# Substitutions at the interface between a minibinder and a DinB family protein

The target was a DinB family protein from Heyndrickxia: MIESEKMMNNWLRHRKITEQLVDIPMKDEDLTFKPWEGAMTLGELFLHIVYWNDTFVSLVKNKEFMPPNIPVCTNVDELRSIVKKVTRITKEKYRLITDLDISSSLQMGNFAGSGGTFLTIMYDHEIHHKGQLFVYLRLLGKEKLPFFRDYK

The starting binder was a 92-residue miniprotein: GKKMSREEVLKELREYLEEMAEKLELSEEERKYMQKVYEDLARTPDLEKLFKILKIEVKEAMKEAPSAEDKKEAFLEILSAMEGLDEGAGYQ

Modelled complex:
């Protein structure tokens, strides 16, 4: 539990920023923006982050991979509500992860790893895509963004 | 001001990245990763715009990060954000 608590706190420092990003002023049509053909849209990117990271935590907690059912969202108020709700659910699951869960051998499709490995993947996944959120938002001309990392 | 050619932007990006690698004392592995991200950026249609964004984010991170290690971690995380943007889905 101490190991999982440290991992969770490190993740939450980044998720806090993801939550700040979804709260910046946006229009519904901003959610359809993508930088290139074939890229995720901004709305899809927010949902990708929260649903897949919930899936990684669920895998570690429940020992079974269940692919996420990611909704389509084109409304900013709805997106903010979803990000908040899924974050709360993920936090509740993460708090229940034990050191035994971290050491457990797990399977996600053809990929095998320890619970700790999947939590590290989850952490790296948050940081990577959060960074992409900054790029998307700057391409949309949004200027009042939080700092990329919380040092306090 | 002046609009730069793609080749001029690529030259400045290479110089910028090398300066940062030296300043932040990137390891051989970290430099190898930086080279991969450079190659991703070199393929994007919005190279000049993304390079400007990269410089803005790195400048802010260098100002806010309290230690040399935090500055390096922030730089590498910002590079990660530039990785694979030209590929779409965002999974490897």
């Amino acid at each position: 539990m101490i190991e999982s608590e440290k991992m969770m706190n490190n993740w939450l420092r980044h998720r806090k920023i993801t939550e700040q990003l979804v709260d910046i002023p946006m229009k519904d049509e901003d959610l359809t923006f993508k930088p290139w053909e074939g890229a995720m849209t901004l709305g899809e990117l927010f949902l990708h982050i929260v649903y897949w990271n919930d899936t990684f935590v669920s895998l570690v907690k429940n020992k079974e991979f269940m692919p996420p059912n990611i909704p389509v969202c084109t409304n900013v108020d709805e997106l903010r509500s979803i990000v908040k709700k899924v974050t709360r659910i993920t936090k509740e699951k993460y708090r229940l992860i034990t050191d035994l869960d971290i050491s457990s051998s797990l399977q996600m499709g053809n990929f095998a790893g320890s619970g700790g490995t999947f939590l590290t993947i989850m952490y790296d996944h948050e940081i990577h895509h959060k960074g992409q959120l900054f790029v998307y938002l700057r391409l949309l001309g949004k200027e009042k963004l939080p700092f990329f990392r919380d040092y306090k | 001001g002046k609009k730069m050619s793609r080749e001029e932007v690529l030259k400045e990006l290479r110089e910028y990245l090398e300066e940062m690698a030296e300043k932040l004392e990137l390891s051989e592995e970290e430099r190898k990763y930086m080279q991969k991200v450079y190659e991703d950026l070199a393929r994007t249609p919005d190279l000049e715009k993304l390079f400007k964004i990269l410089k803005i984010e790195v400048k802010e991170a260098m100002k806010e990060a309290p230690s040399a290690e935090d500055k390096k971690e922030a730089f590498l995380e910002i590079l990660s954000a530039m990785e694979g943007l030209d590929e779409g889905a965002g999974y490897q």

The site comprised a helical stretch of the target, from Ile127 to Leu139, and two loop regions, one bearing Trp36 and the other Phe147, Phe148, Arg149 and Tyr151. The binder engaged it through helices 3 and 4 and their adjoining loops, combining nonpolar packing with salt bridges to the target's Arg138 and Arg149.

All structures and binding effects described here were computed rather than measured and, however plausible, remain predictions. Each design was compared with the parent sequence, meaning the best one obtained up to that point. Substitutions always refer to the binder.

## 1. Tyr91 to Lys

Changing Tyr91 to Lys was predicted to stabilize the complex, and the substitution was carried forward. Neither residue at this C-terminal loop position touched the target consistently, so direct contacts did not explain the gain.

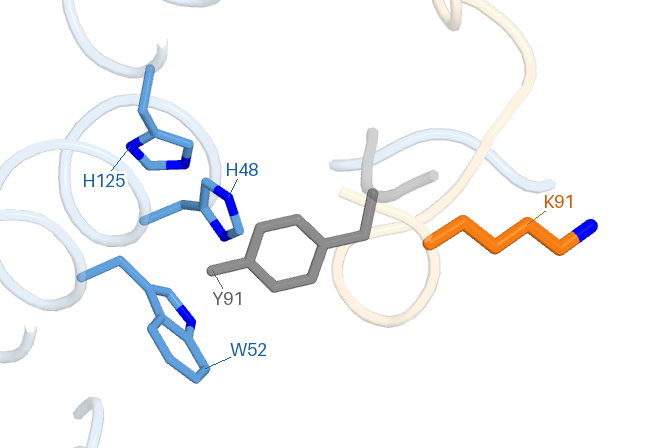
Tyr91 to Lys, with the old side chain in gray, the new one in orange, and target residues His48, Trp52 and His125 in blue. Each close-up shows one of several predicted models, with close polar atoms joined by dashes; the description keeps to bonds found in a majority of the models.

## 2. Pro66 to Phe

With Pro66 changed to Phe, the modelled interface deteriorated sharply. Proline, in the loop between helices 3 and 4, had rested against target Tyr151, whereas the variant could not be placed reliably on the target. The rigid proline ring may have maintained a turn that phenylalanine could not, and it was retained.

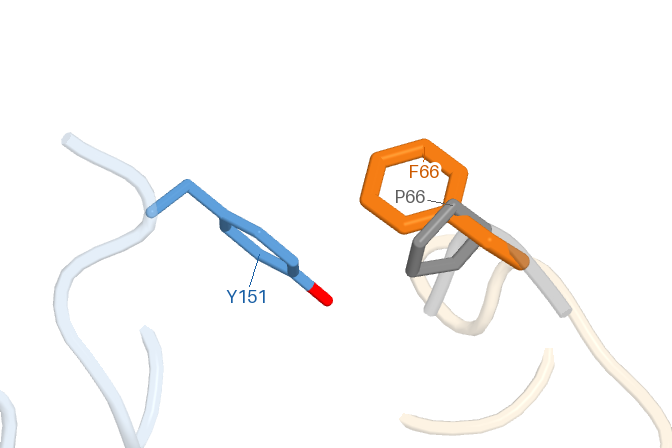
Pro66 to Phe, shown with target Tyr151.

## 3. Asp46 to Leu and Asp86 to Tyr

Together, Asp46 to Leu and Asp86 to Tyr improved the modelled interface, and both loop substitutions entered the parent sequence. Asp46 had lacked a stable partner, while Leu46 lay against target Pro35 and Trp36, whose rings suit a nonpolar neighbour. Tyr86 only grazed Trp36, against which Asp86 had packed, and binder Lys91 now reached target Met40. The leucine contact was a plausible source of the gain, but neither substitution was tested alone.

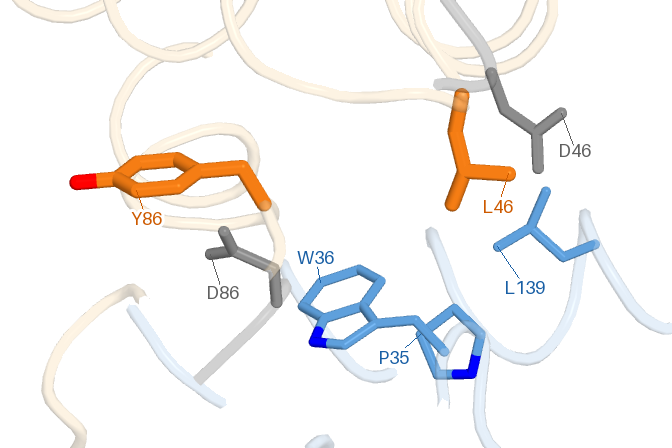
Asp46 to Leu and Asp86 to Tyr, shown with target Pro35, Trp36 and Leu139.

## 4. Tyr86 to Phe

Tyr86 to Phe was predicted to destabilize the complex greatly and was not kept. Phenylalanine made fuller contact with target Trp36, and some contacts formed elsewhere, but binder Ile53 lost its packing against target Val135, as did binder Glu57 against target Phe134 and Arg138. Removing the hydroxyl may therefore have altered how the binder sat across the site.

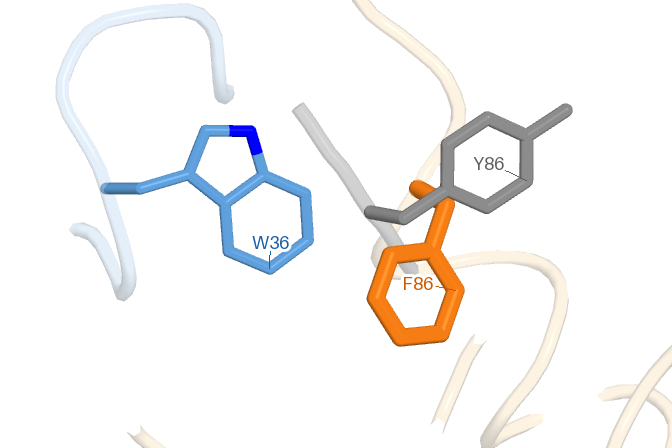
Tyr86 to Phe, shown with target Trp36.

## 5. Glu77 to Asp

Shortening Glu77 to Asp in helix 4 left the modelled interface about as favorable as before, and the parent sequence stood. Aspartate no longer packed against target Arg149 but kept the salt bridge to it, along with contacts to target Ile127 and Phe148. Although a few contacts elsewhere also lapsed, either acidic side chain appeared adequate.

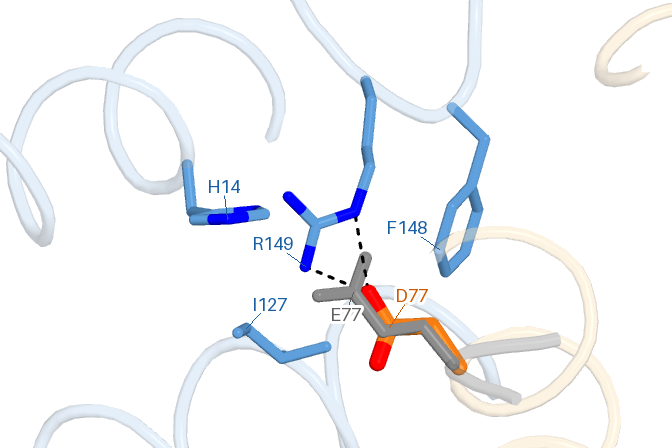
Glu77 to Asp, shown with target His14, Ile127, Phe148 and Arg149.

## 6. Met82 to Val and Lys91 to Tyr

When Met82 to Val was combined with Lys91 to Tyr, the modelled interface deteriorated severely, and the pair was discarded. In helix 4, the short valine scarcely reached target Val135, on which methionine had rested. Tyr91 gave up the lysine's contact with target Met40, and the salt bridge from binder Glu60 to target Arg138 disappeared. The first design suggested that restoring tyrosine carried a cost, but the share due to valine was unresolved.

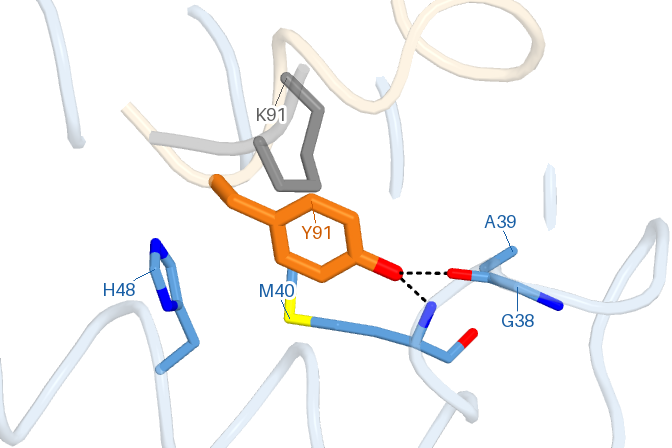
Lys91 to Tyr, shown with target Gly38, Ala39, Met40 and His48.

## 7. Ile78 to Ser and Leu85 to Val

The design carrying Ile78 to Ser and Leu85 to Val was predicted to destabilize the complex and was set aside. The small, polar serine in helix 4 lost isoleucine's contact with target Phe148. In the following loop, Val85 still met target Val135 but exchanged target Trp36 and Gln132 for Pro35 and Tyr136. Poorer coverage of either Phe148 or Trp36 could have been responsible.

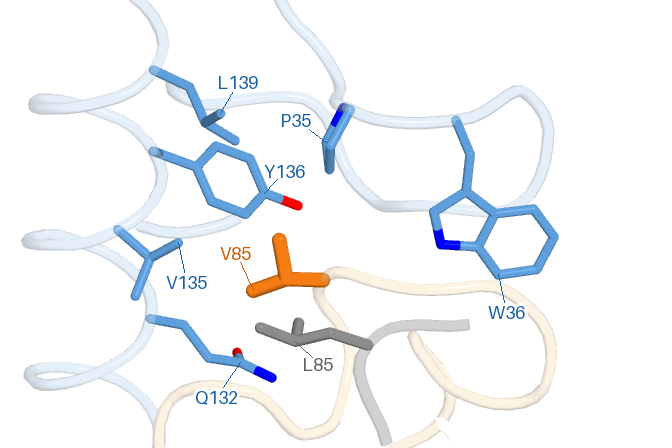
Leu85 to Val, shown with target Pro35, Trp36, Gln132, Val135, Tyr136 and Leu139.

## 8. Tyr86 to Ile

Tyr86 to Ile caused a large deterioration of the modelled interface, so tyrosine remained. Both residues merely brushed target Trp36. Farther away, the binder gained packing on target Phe147 and Phe148, while its Glu57 and Glu60 lost interactions with target Arg138. As with phenylalanine, the effect seemed indirect, perhaps acting through the shape of the loop.

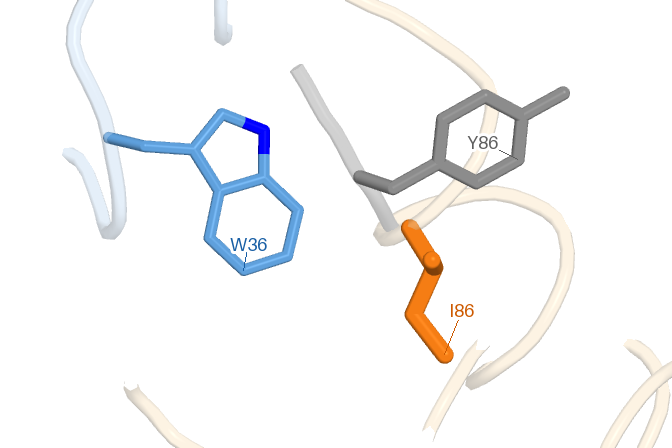
Tyr86 to Ile, shown with target Trp36.

## 9. Ile78 to Val

Trimming Ile78 to Val was predicted to stabilize the complex, giving a new parent sequence. Unlike serine, valine preserved the nonpolar contact with target Phe148. Binder Glu60 and Ala61 gained contacts with target Phe147, and Ala61 also with Phe148, although binder Glu57 left target Phe134. A slightly smaller hydrophobic residue may have let helix 3 settle closer to the target's aromatic loop.

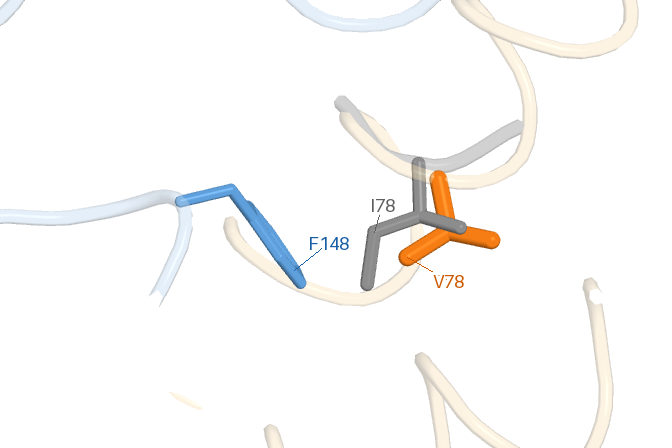
Ile78 to Val, shown with target Phe148.

## 10. Lys49 to Met and Glu83 to Ser

Lys49 to Met, paired with Glu83 to Ser, was predicted to destabilize the complex strongly, and neither was adopted. Residue 49 in helix 3 still lay against target Leu139, and loop residue 83 remained at the fringe of target His128 and Gln132. Both substitutions removed a charge, but the largely unchanged contacts offered no clear explanation.

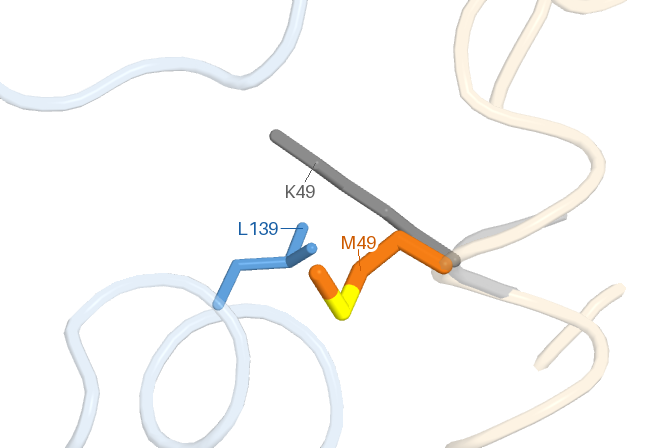
Lys49 to Met, shown with target Leu139.

## 11. Tyr86 to Phe

Tyr86 to Phe, now in the parent sequence containing Val78, again made the modelled interface deteriorate sharply and was rejected. This time phenylalanine had no lasting target contact, binder Leu46 lost target Trp36, and binder Glu60 lost its salt bridge. Both Phe86 designs separated binder Ile53 from target Val135, consistent with an effect beyond the loop itself.

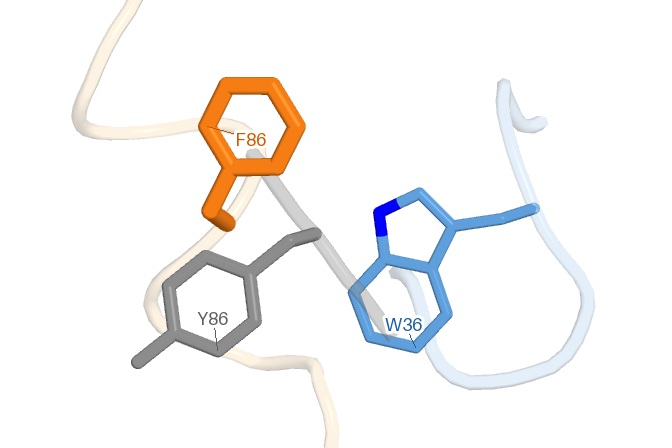
Tyr86 to Phe, drawn beside target Trp36.

## 12. Gly84 to Gln

On changing Gly84 to Gln, the modelled interface deteriorated, and glycine was kept. Neither loop residue did more than skim target Trp36, but the neighbouring binder Leu85 lost target Gln132 and Val135, and binder Leu46 lost Trp36. Glycine's backbone freedom may have helped to position Leu85.

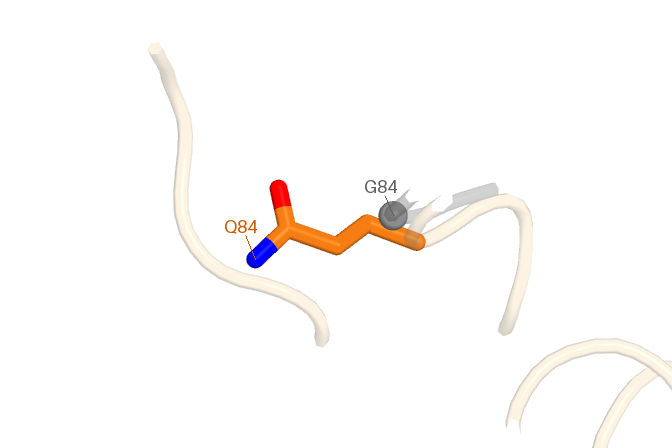
Gly84 to Gln, with no target residue near enough to be drawn.

## 13. Glu64 to Val

The helix 3 substitution Glu64 to Val was predicted to destabilize the complex and was not retained. Valine kept the contact with target Phe147 and added one with Tyr151. However, binder Ala61 parted from target Phe147 and Phe148, and binder Glu60 no longer paired with target Arg138. These losses apparently outweighed the added local packing.

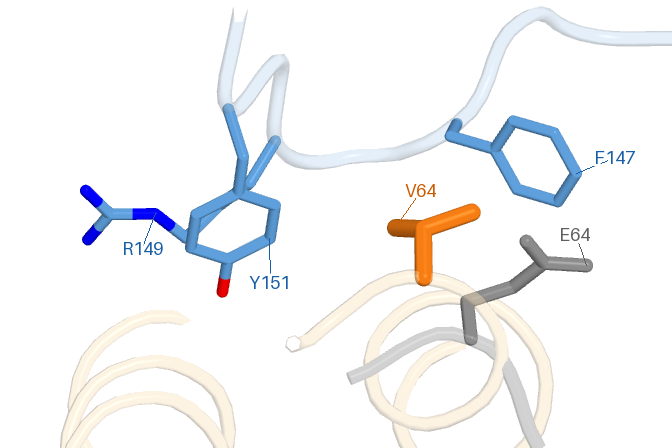
Glu64 to Val, shown with target Phe147, Arg149 and Tyr151.

## 14. Glu64 to Val and Met82 to Leu

With both Glu64 to Val and Met82 to Leu, the modelled interface deteriorated greatly, leaving the parent sequence in place. Val64 again met target Phe147 and Tyr151, and binder Glu60 again lost its salt bridge. Because Val64 alone had been less damaging, leucine probably added to the penalty. It still touched target Val135, but its branched shape may have fitted less well than flexible methionine.

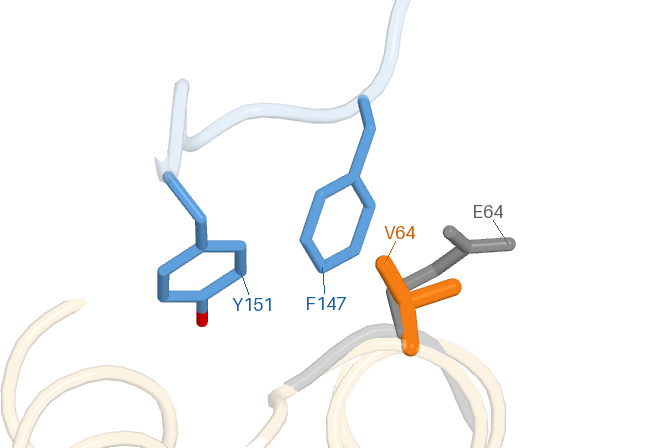
Glu64 to Val, shown with target Phe147 and Tyr151.

## 15. Ala74 to Glu and Ala81 to Met

Ala74 to Glu and Ala81 to Met, both in helix 4, were together predicted to destabilize the complex severely and were dropped. The alanines had rested on target Phe148 and Gly131, respectively. Glu74 additionally reached target Phe147 and hydrogen-bonded to Tyr151, while Met81 extended to Phe148. Yet binder Glu57 and Glu60 lost interactions with target Arg138, and binder Ala65 left Tyr151. Added bulk at either position may have displaced helix 3.

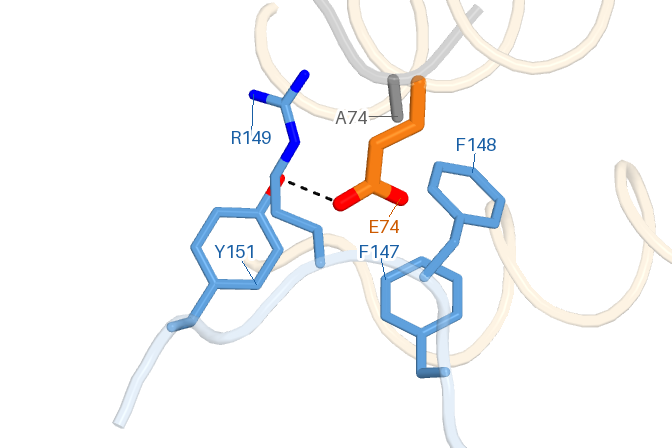
Ala74 to Glu, shown with target Phe147, Phe148, Arg149 and Tyr151.

## The resulting binder and the preferences of the site

Design 9 was the best overall, with a predicted complex far more favorable than that of the starting binder and a confidently modelled interface. It combined Asp46 to Leu, Ile78 to Val, Asp86 to Tyr and Tyr91 to Lys.

Its sequence was: GKKMSREEVLKELREYLEEMAEKLELSEEERKYMQKVYEDLARTPLLEKLFKILKIEVKEAMKEAPSAEDKKEAFLEVLSAMEGLYEGAGKQ

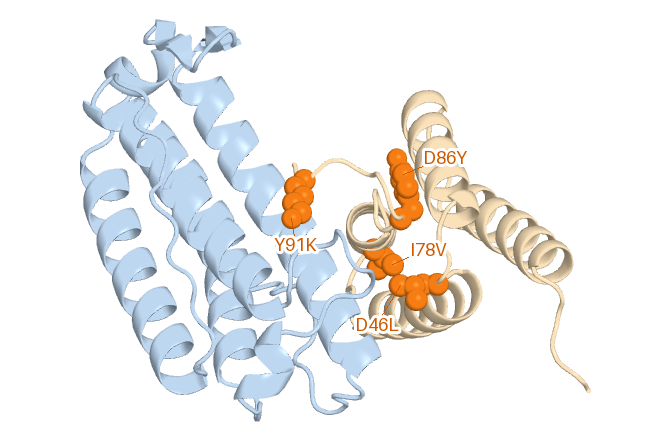
The whole final complex, with the target in pale blue, the binder in pale orange and side chains that differ from the start as orange spheres.

The predictions favored nonpolar binder residues of closely matched size: Leu46 and Leu85 around target Trp36, Ile53 and Met82 on target Val135, and Val78 on target Phe148, with small alanines at binder positions 61, 74 and 81. Acidic binder residues complemented this packing, with Glu57 and Glu60 pairing with target Arg138, and Glu73 and either Glu or Asp at 77 pairing with target Arg149. In the binder's loops, the models preferred Pro66, Gly84, Tyr86 and Lys91, even where direct contact was slight.

The predictions disfavored Phe at binder position 66, Gln at 84, Phe or Ile at 86, and Val at 64. Less certainly, since these substitutions came in pairs, they argued against branching at 82, Ser78 with Val85, enlarging both 74 and 81, and removing the charges at 49 and 83. No design that lost the salt bridge from binder Glu60 to target Arg138 was favored, whatever packing it gained.